# Fitting an antibody Fv to a DUF2132 protein

The target is a bacterial DUF2132 domain-containing protein: MPDNPADRQHPNDPLHGITLETMLKQLVNKYGWDGLAKRIRINCFKKNPNFKSSLTFLRKTPWARSKVEELYKNSRFWVDL

The starting Fv, numbered sequentially along each chain, is: VH: EVQLVQSGAEVKKPGESLKISCKGSGYEFIVFNIGWVRQMPGKGLEWMGMIDPLLGRTRYSPSFQGQVTISADKSITTAYLQWSSLKASDTAMYYCARLEYFGGPKSTNPWGQGTLVTVSS VL: DIVMTQTPLSSPVTLGQPASISCRSSQSLVDSDGDTLLSWLQQRPGQPPRLLIYKASNRASGVPDRFSGSGAGTDFTLKISRVEAEDVGVYYCMQMLTSLITFGGGTKVEIK

In silico complex, binder last:
């Protein structure tokens, strides 16, 4: 379980056991920063995007995190890694 | 330029330990998993396993589970493959490869140059 | 485990002539996005493997257009339209449908 409250997920939701860090990693791997920026319009994905700054913003910003979580659910990743 | 650079060739004796390295550069290291592949002399490619360098989570091929340890140090963008006690049958070329398997090409690119490990009395 | 079967084991070819390599998977390699997770790798003598083809038919960057991949489901083909001396080596198919990645046994292309 992540230590950051903004990273926590309820045990019974479809994202149980998947941290925000992992979601962001897999989304960037799948879409690239440009593709992610087109799908979720926030400045941290557009202007000089990088993993650390984007993760920091998402941890502070519940509405942006929710958009990331929804995109992740809809993107059909491998569940066993 | 995206590169994986592996540590140099090793000549070891049975029973010795060994840790070889694969350093990534030119990309965000934690975004991509790193896999390890064995090629025994004159033989084909064998998948050994991989690591998610963000969380340190590994997945091993059943043939290699318990035989080797895969690890990473994200602060120096380096993945490792190690043996606690080498056998002569560990003599092989070992490659690392970067995985894009969640979206993009869904393949291995790039590959490291390889590390030859020779284990003999 | 997804078993990958390549034929032939060896493909001696006259320079300038075509070569064709077959790969069969034990199950469909199509993922939930509709992508076919079959790659072709080239390993020249003394060199690491190199990505040639991904998603069954897409050439990787810098790969000449004499290389083409085709196939769907479980049967795949790599073709070299006119074999050149630099194409000598071993070619592998690889699947990434699951986290347990598997390779075909390899096909050696050589000039006769």
């Amino acid at each position: 379980m992540p230590d950051n409250p903004a990273d926590r997920q309820h045990p019974n939701d479809p994202l149980h056991g998947i941290t925000l860090e992992t979601m962001l990693k897999q989304l960037v791997n799948k879409y690239g920063w440009d593709g992610l920026a087109k799908r979720i319009r926030i400045n941290c994905f557009k202007k000089n995007p990088n993993f650390k700054s984007s993760l920091t913003f998402l941890r502070k910003t519940p509405w942006a995190r929710s958009k990331v979580e929804e995109l992740y659910k809809n993107s059909r990743f491998w569940v066993d890694l | 330029e995206v590169q994986l650079v592996q540590s140099g060739a090793e000549v070891k004796k049975p029973g010795e330990s060994l840790k070889i390295s694969c350093k990534g550069s030119g990309y965000e290291f934690i975004v991509f998993n790193i896999g390890w592949v064995r090629q025994m002399p004159g033989k084909g490619l064998e998948w050994m396993g991989m690591i998610d360098p963000l969380l340190g989570r590994t997945r091993y091929s059943p043939s290699f589970q318990g035989q080797v340890t895969i690890s990473a140090d994200k602060s120096i963008t380096t993945a490792y493959l190690q043996w606690s006690s080498l056998k002569a049958s560990d003599t092989a070329m070992y490659y690392c490869a970067r995985l894009e398997y969640f979206g993009g090409p869904k393949s291995t690119n790039p590959w490291g140059q390889g590390t030859l490990v020779t284990v003999s009395s | 485990d997804i078993v990958m079967t390549q034929t032939p084991l060896s493909s001696p070819v006259t320079l300038g002539q075509p070569a064709s390599i077959s790969c069969r998977s034990s199950q469909s390699l199509v993922d939930s996005d509709g992508d076919t997770l079959l790659s072709w790798l080239q390993q020249r003598p003394g060199q690491p493997p190199r990505l040639l083809i991904y998603k069954a038919s897409n050439r990787a960057s810098g790969v000449p257009d004499r290389f083409s991949g085709s196939g769907a489901g479980t049967d795949f083909t790599l073709k070299i339209s006119r074999v050149e001396a630099e194409d000598v080596g071993v070619y592998y198919c690889m699947q990434m449908l699951t986290s347990l990645i598997t390779f075909g046994g390899g096909t050696k292309v050589e000039i006769k």

Every structure and binding effect here comes from a computed assessment of the interface, not from measurement.

## The heavy chain around target K25

The first candidate, heavy-chain D52->Q, places below the starting design in predicted binding. The aspartate rests against target K25 and forms a salt bridge with it, whereas the glutamine variant cannot be placed reliably on the target. The negative charge probably matters, and the start remains the working design.

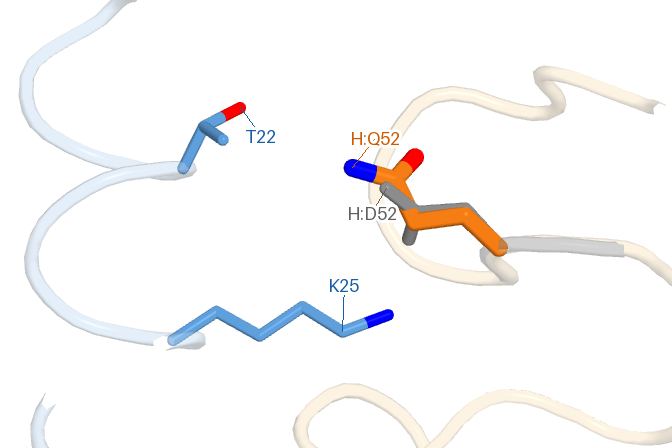
Heavy-chain D52->Q overlaid on the earlier pose, with the old side chain gray, the new one orange, and target T22 and K25 blue. In every panel, a dashed line is a polar contact in that particular model; the text counts only contacts that most of the models share.

The binder with heavy-chain N33->Y is a far stronger predicted hit and becomes the working design. Asparagine hydrogen-bonds to target K25, while tyrosine lies against target K25, N29 and W78. Heavy-chain V31 also reaches target F51, although heavy-chain E28 and F102 stop packing against target W33 and N29, respectively. The broad ring seems to fill space that the small amide leaves open.

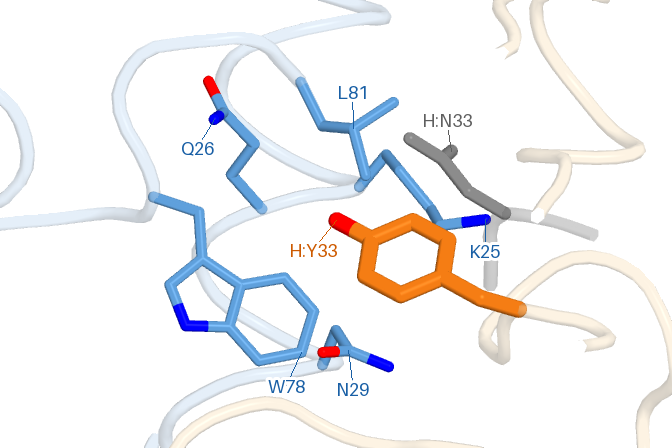
Heavy-chain N33->Y among target K25, Q26, N29, W78 and L81.

With heavy-chain L55->P, the binder likely ranks below the working design. Leucine touches target E21 and T22, but proline makes no lasting contact. The pose shifts, costing heavy-chain I30 its backbone hydrogen bond to target K25, and heavy-chain Y33 its packing against target K25 and N29. Proline's constrained backbone may reshape the loop, and leucine stays.

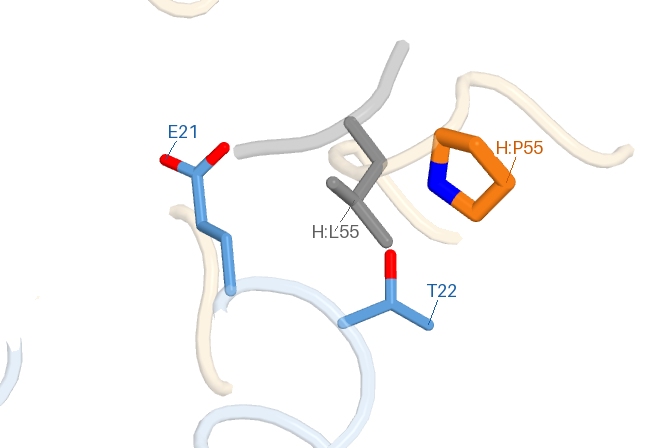
Heavy-chain L55->P beside target E21 and T22.

## The loops around target N29 and K30

The predicted effect of heavy-chain E100->R on binding is neutral, so the working design is unchanged. Glutamate only grazes target N29 and W78, while arginine packs against target N29 and hydrogen-bonds to the backbone of target N29 and K30. Heavy-chain L99 and Y101 gain contacts too. Losses may offset this: heavy-chain D52 no longer packs against target K25, and light-chain L97 loses its backbone hydrogen bond to target W78.

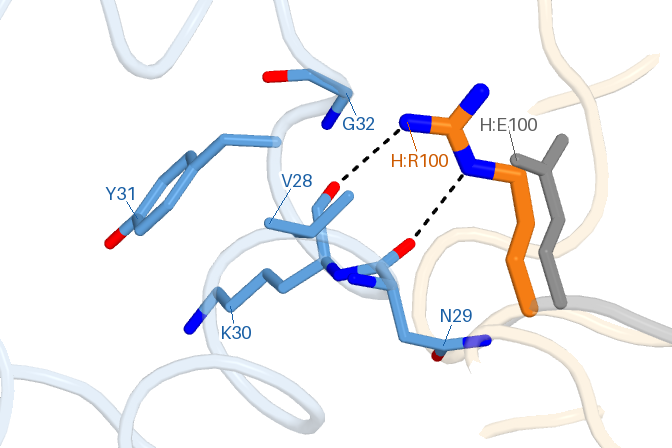
Heavy-chain E100->R near target V28, N29, K30 and Y31.

The modelled interaction of the light-chain D33->Q variant loses strength against the working design. A salt bridge to target K30 gives way to a hydrogen bond with target Y31. A neutral amide appears to be a poor substitute for the charge pair, so aspartate stays.

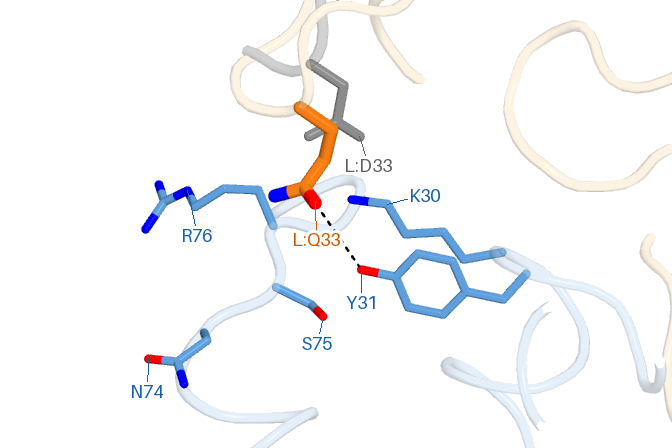
Light-chain D33->Q with target K30, Y31 and R76.

The prediction for heavy-chain N109->M places it above the working design, and it is carried forward. Neither residue keeps a contact with the target, so direct interactions do not explain the gain. Elsewhere, the backbone of heavy-chain L99 hydrogen-bonds to target N29, and that of heavy-chain G103 to the backbone of target K30. Light-chain S99 meets target L81, while heavy-chain D52 loses its packing against target K25. Methionine may alter how CDR-H3 settles.

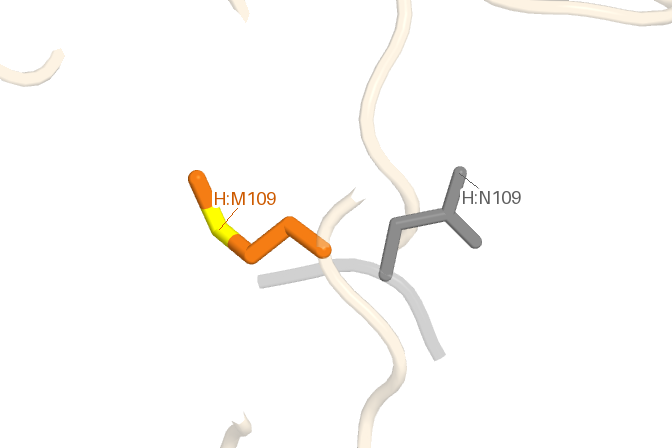
Heavy-chain N109->M, with no target residue close enough to draw.

Heavy-chain E100->K gives a stronger predicted hit and joins the working design. Like glutamate in this background, lysine packs against target N29, but it also hydrogen-bonds to the backbone of target K30, while heavy-chain G103 loses its bond there. Heavy-chain R59 gains contact with target L81, and light-chain D33 bonds to the backbone of target R76.

Lysine can donate a hydrogen bond to a backbone carbonyl, which a charged glutamate cannot. Yet arginine reaches the same backbone without a predicted benefit, so side-chain shape or the presence of heavy-chain M109 may make the difference.

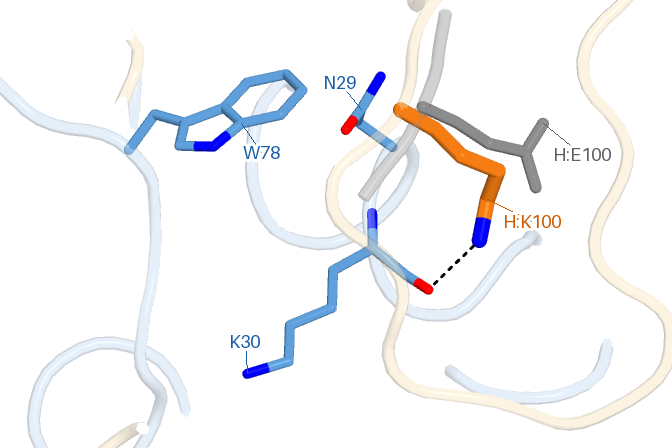
Heavy-chain E100->K beside target N29, K30 and W78.

With heavy-chain L99->G, the binder is expected to rank far below the working design. Leucine leans on target W78 while its backbone hydrogen-bonds to target N29, and the glycine variant yields no dependable pose. Removing the side chain plausibly both uncovers the tryptophan and loosens the loop.

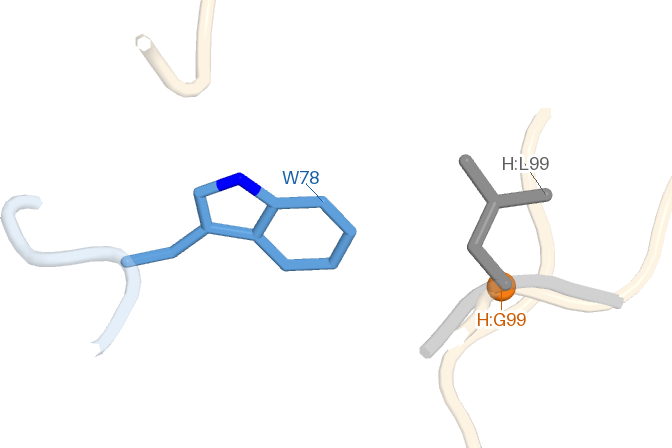
Heavy-chain L99->G overlaid on the earlier pose, with target W78.

## CDR-H1 and CDR-H2 along the target's helices

The computed effect of heavy-chain V31->D is a large reduction in binding relative to the working design. Valine packs against target V28 and N29. Aspartate keeps the contact with target V28 and the backbone hydrogen bond to target N29, and adds a bond to target W33. However, heavy-chain E28 loses its hold on target W33, N50 and F51. A second carboxylate may compete with that neighbour, making the new bond an expensive one.

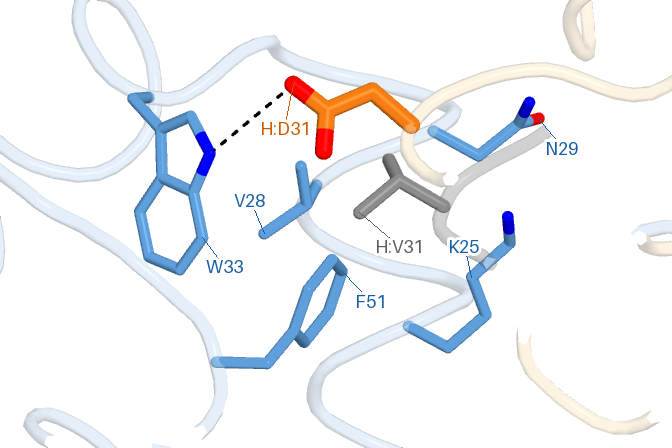
Heavy-chain V31->D among target V28, N29, W33 and F51.

The heavy-chain Y33->D variant is predicted to lose much of the working design's strength. Tyrosine by now spans target K25, N29, W78 and L81, whereas aspartate offers only a salt bridge to target K25. Heavy-chain M50 and R57 also let go of target L81, although R57 pairs with target D80 and light-chain T98 picks up target L81. As with asparagine, a small polar side chain seems unable to stand in for the ring.

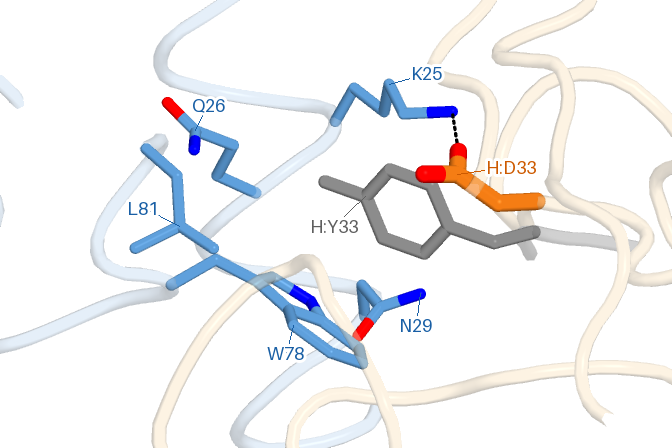
Heavy-chain Y33->D with target K25, N29, W78 and L81.

Modelling heavy-chain L55->N puts it far below the working design. Leucine now merely brushes target T22, asparagine has no persistent contact, and heavy-chain R59 comes away from target L81. These modest changes do not account for so large a drop. Together with the proline result, it suggests that leucine helps support the loop.

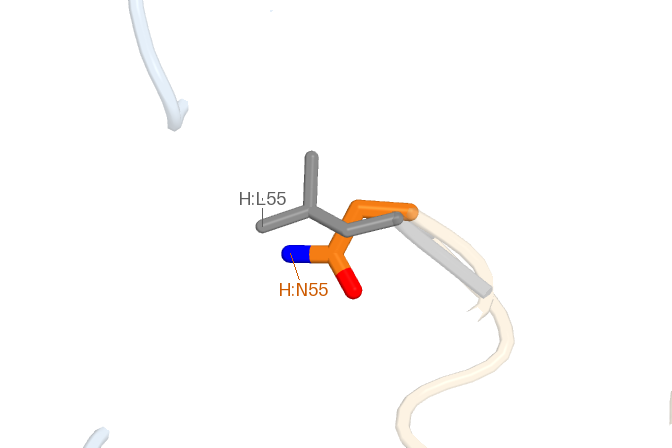
Heavy-chain L55->N, with the earlier binder overlaid on the new pose and no target residue in drawing range.

## The target's tail, from R76 to L81

The binder with light-chain T98->D is a comparable predicted hit to the working design, which keeps threonine. Threonine's backbone hydrogen bond to target W78 disappears, and aspartate sits near the like charge of target D80. Heavy-chain R59 and light-chain M96 lose packing against target L81 and W78, respectively. A backbone hydrogen bond from light-chain L97 to target W78 may partly compensate.

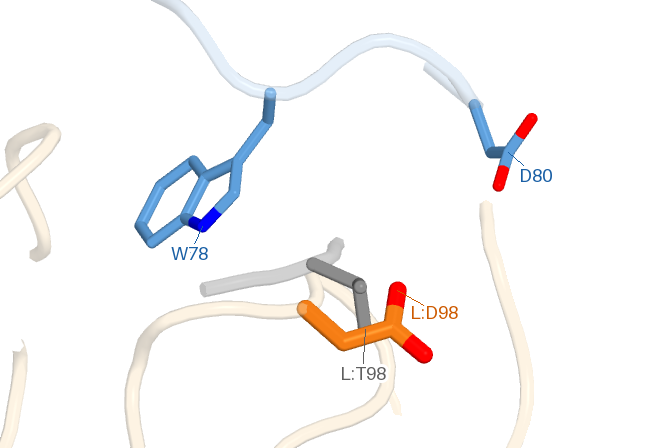
Light-chain T98->D near target W78 and D80.

With light-chain L97->F, the candidate likely ranks alongside the working design and is not adopted. A glancing contact with target W78 is exchanged for a backbone hydrogen bond to target R76. Such a bond needs no aromatic ring, which may be why the extra bulk brings no advantage.

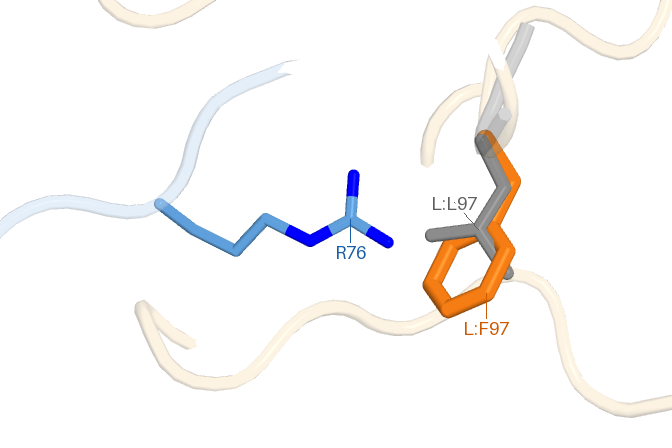
Light-chain L97->F beside target R76.

Judged against the working design, heavy-chain T58->M has a neutral effect on predicted binding, and threonine stays. Both residues only skim target L81, so the longer side chain apparently finds nothing more to hold.

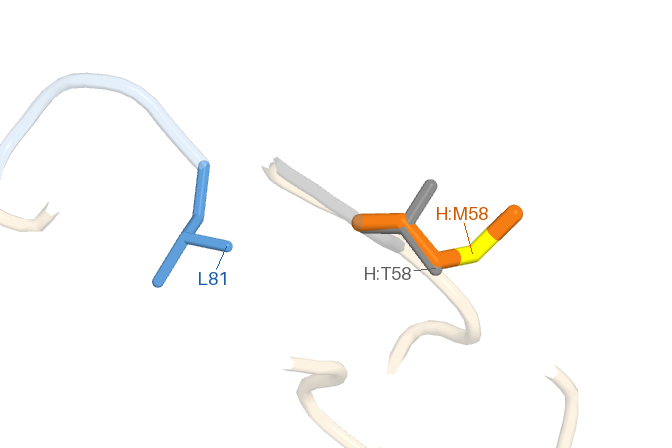
Heavy-chain T58->M beside target L81.

## The patch at target V28 and N29

The modelled interaction of the heavy-chain V31->W variant weakens sharply against the working design. Valine fits against target V28 and N29, with a backbone hydrogen bond to the latter, but the tryptophan variant has no trustworthy placement. The indole is probably too large for this spot.

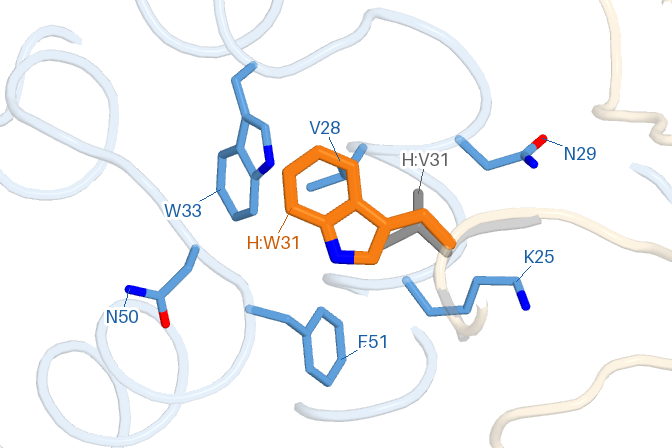
Heavy-chain V31->W overlaid on the earlier pose, with target V28, N29, W33 and F51.

## The whole interface

The best design overall carries heavy-chain N33->Y/E100->K/N109->M. Its interface is confidently modelled, and it is predicted to bind far better than the start.

Its sequence is: VH: EVQLVQSGAEVKKPGESLKISCKGSGYEFIVFYIGWVRQMPGKGLEWMGMIDPLLGRTRYSPSFQGQVTISADKSITTAYLQWSSLKASDTAMYYCARLKYFGGPKSTMPWGQGTLVTVSS VL: DIVMTQTPLSSPVTLGQPASISCRSSQSLVDSDGDTLLSWLQQRPGQPPRLLIYKASNRASGVPDRFSGSGAGTDFTLKISRVEAEDVGVYYCMQMLTSLITFGGGTKVEIK

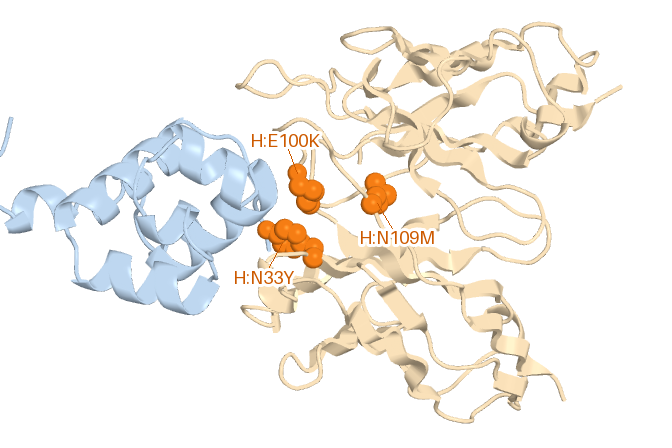
The final complex, with the target pale blue, the binder pale orange and the side chains that differ from the start as orange spheres.

The predictions favor an aromatic ring at heavy-chain 33, where tyrosine bridges the target's helical K25 and N29 and its tail residues W78 and L81. Around it, they prefer a compact hydrophobic valine at heavy-chain 31 and leucine at heavy-chain 99. Aspartates at heavy-chain 52 and light-chain 33 complement target K25 and K30, while lysine at heavy-chain 100 reaches the target's backbone. Heavy-chain L55 and M109 are favored despite little or no direct contact.

The predictions argue against neutralizing either aspartate, putting an acid or a bulky ring at heavy-chain 31, shrinking heavy-chain 33 or 99, or placing proline or asparagine at heavy-chain 55. Heavy-chain 58 and light-chain 97 and 98 tolerate the replacements tried, with no expected gain in binding.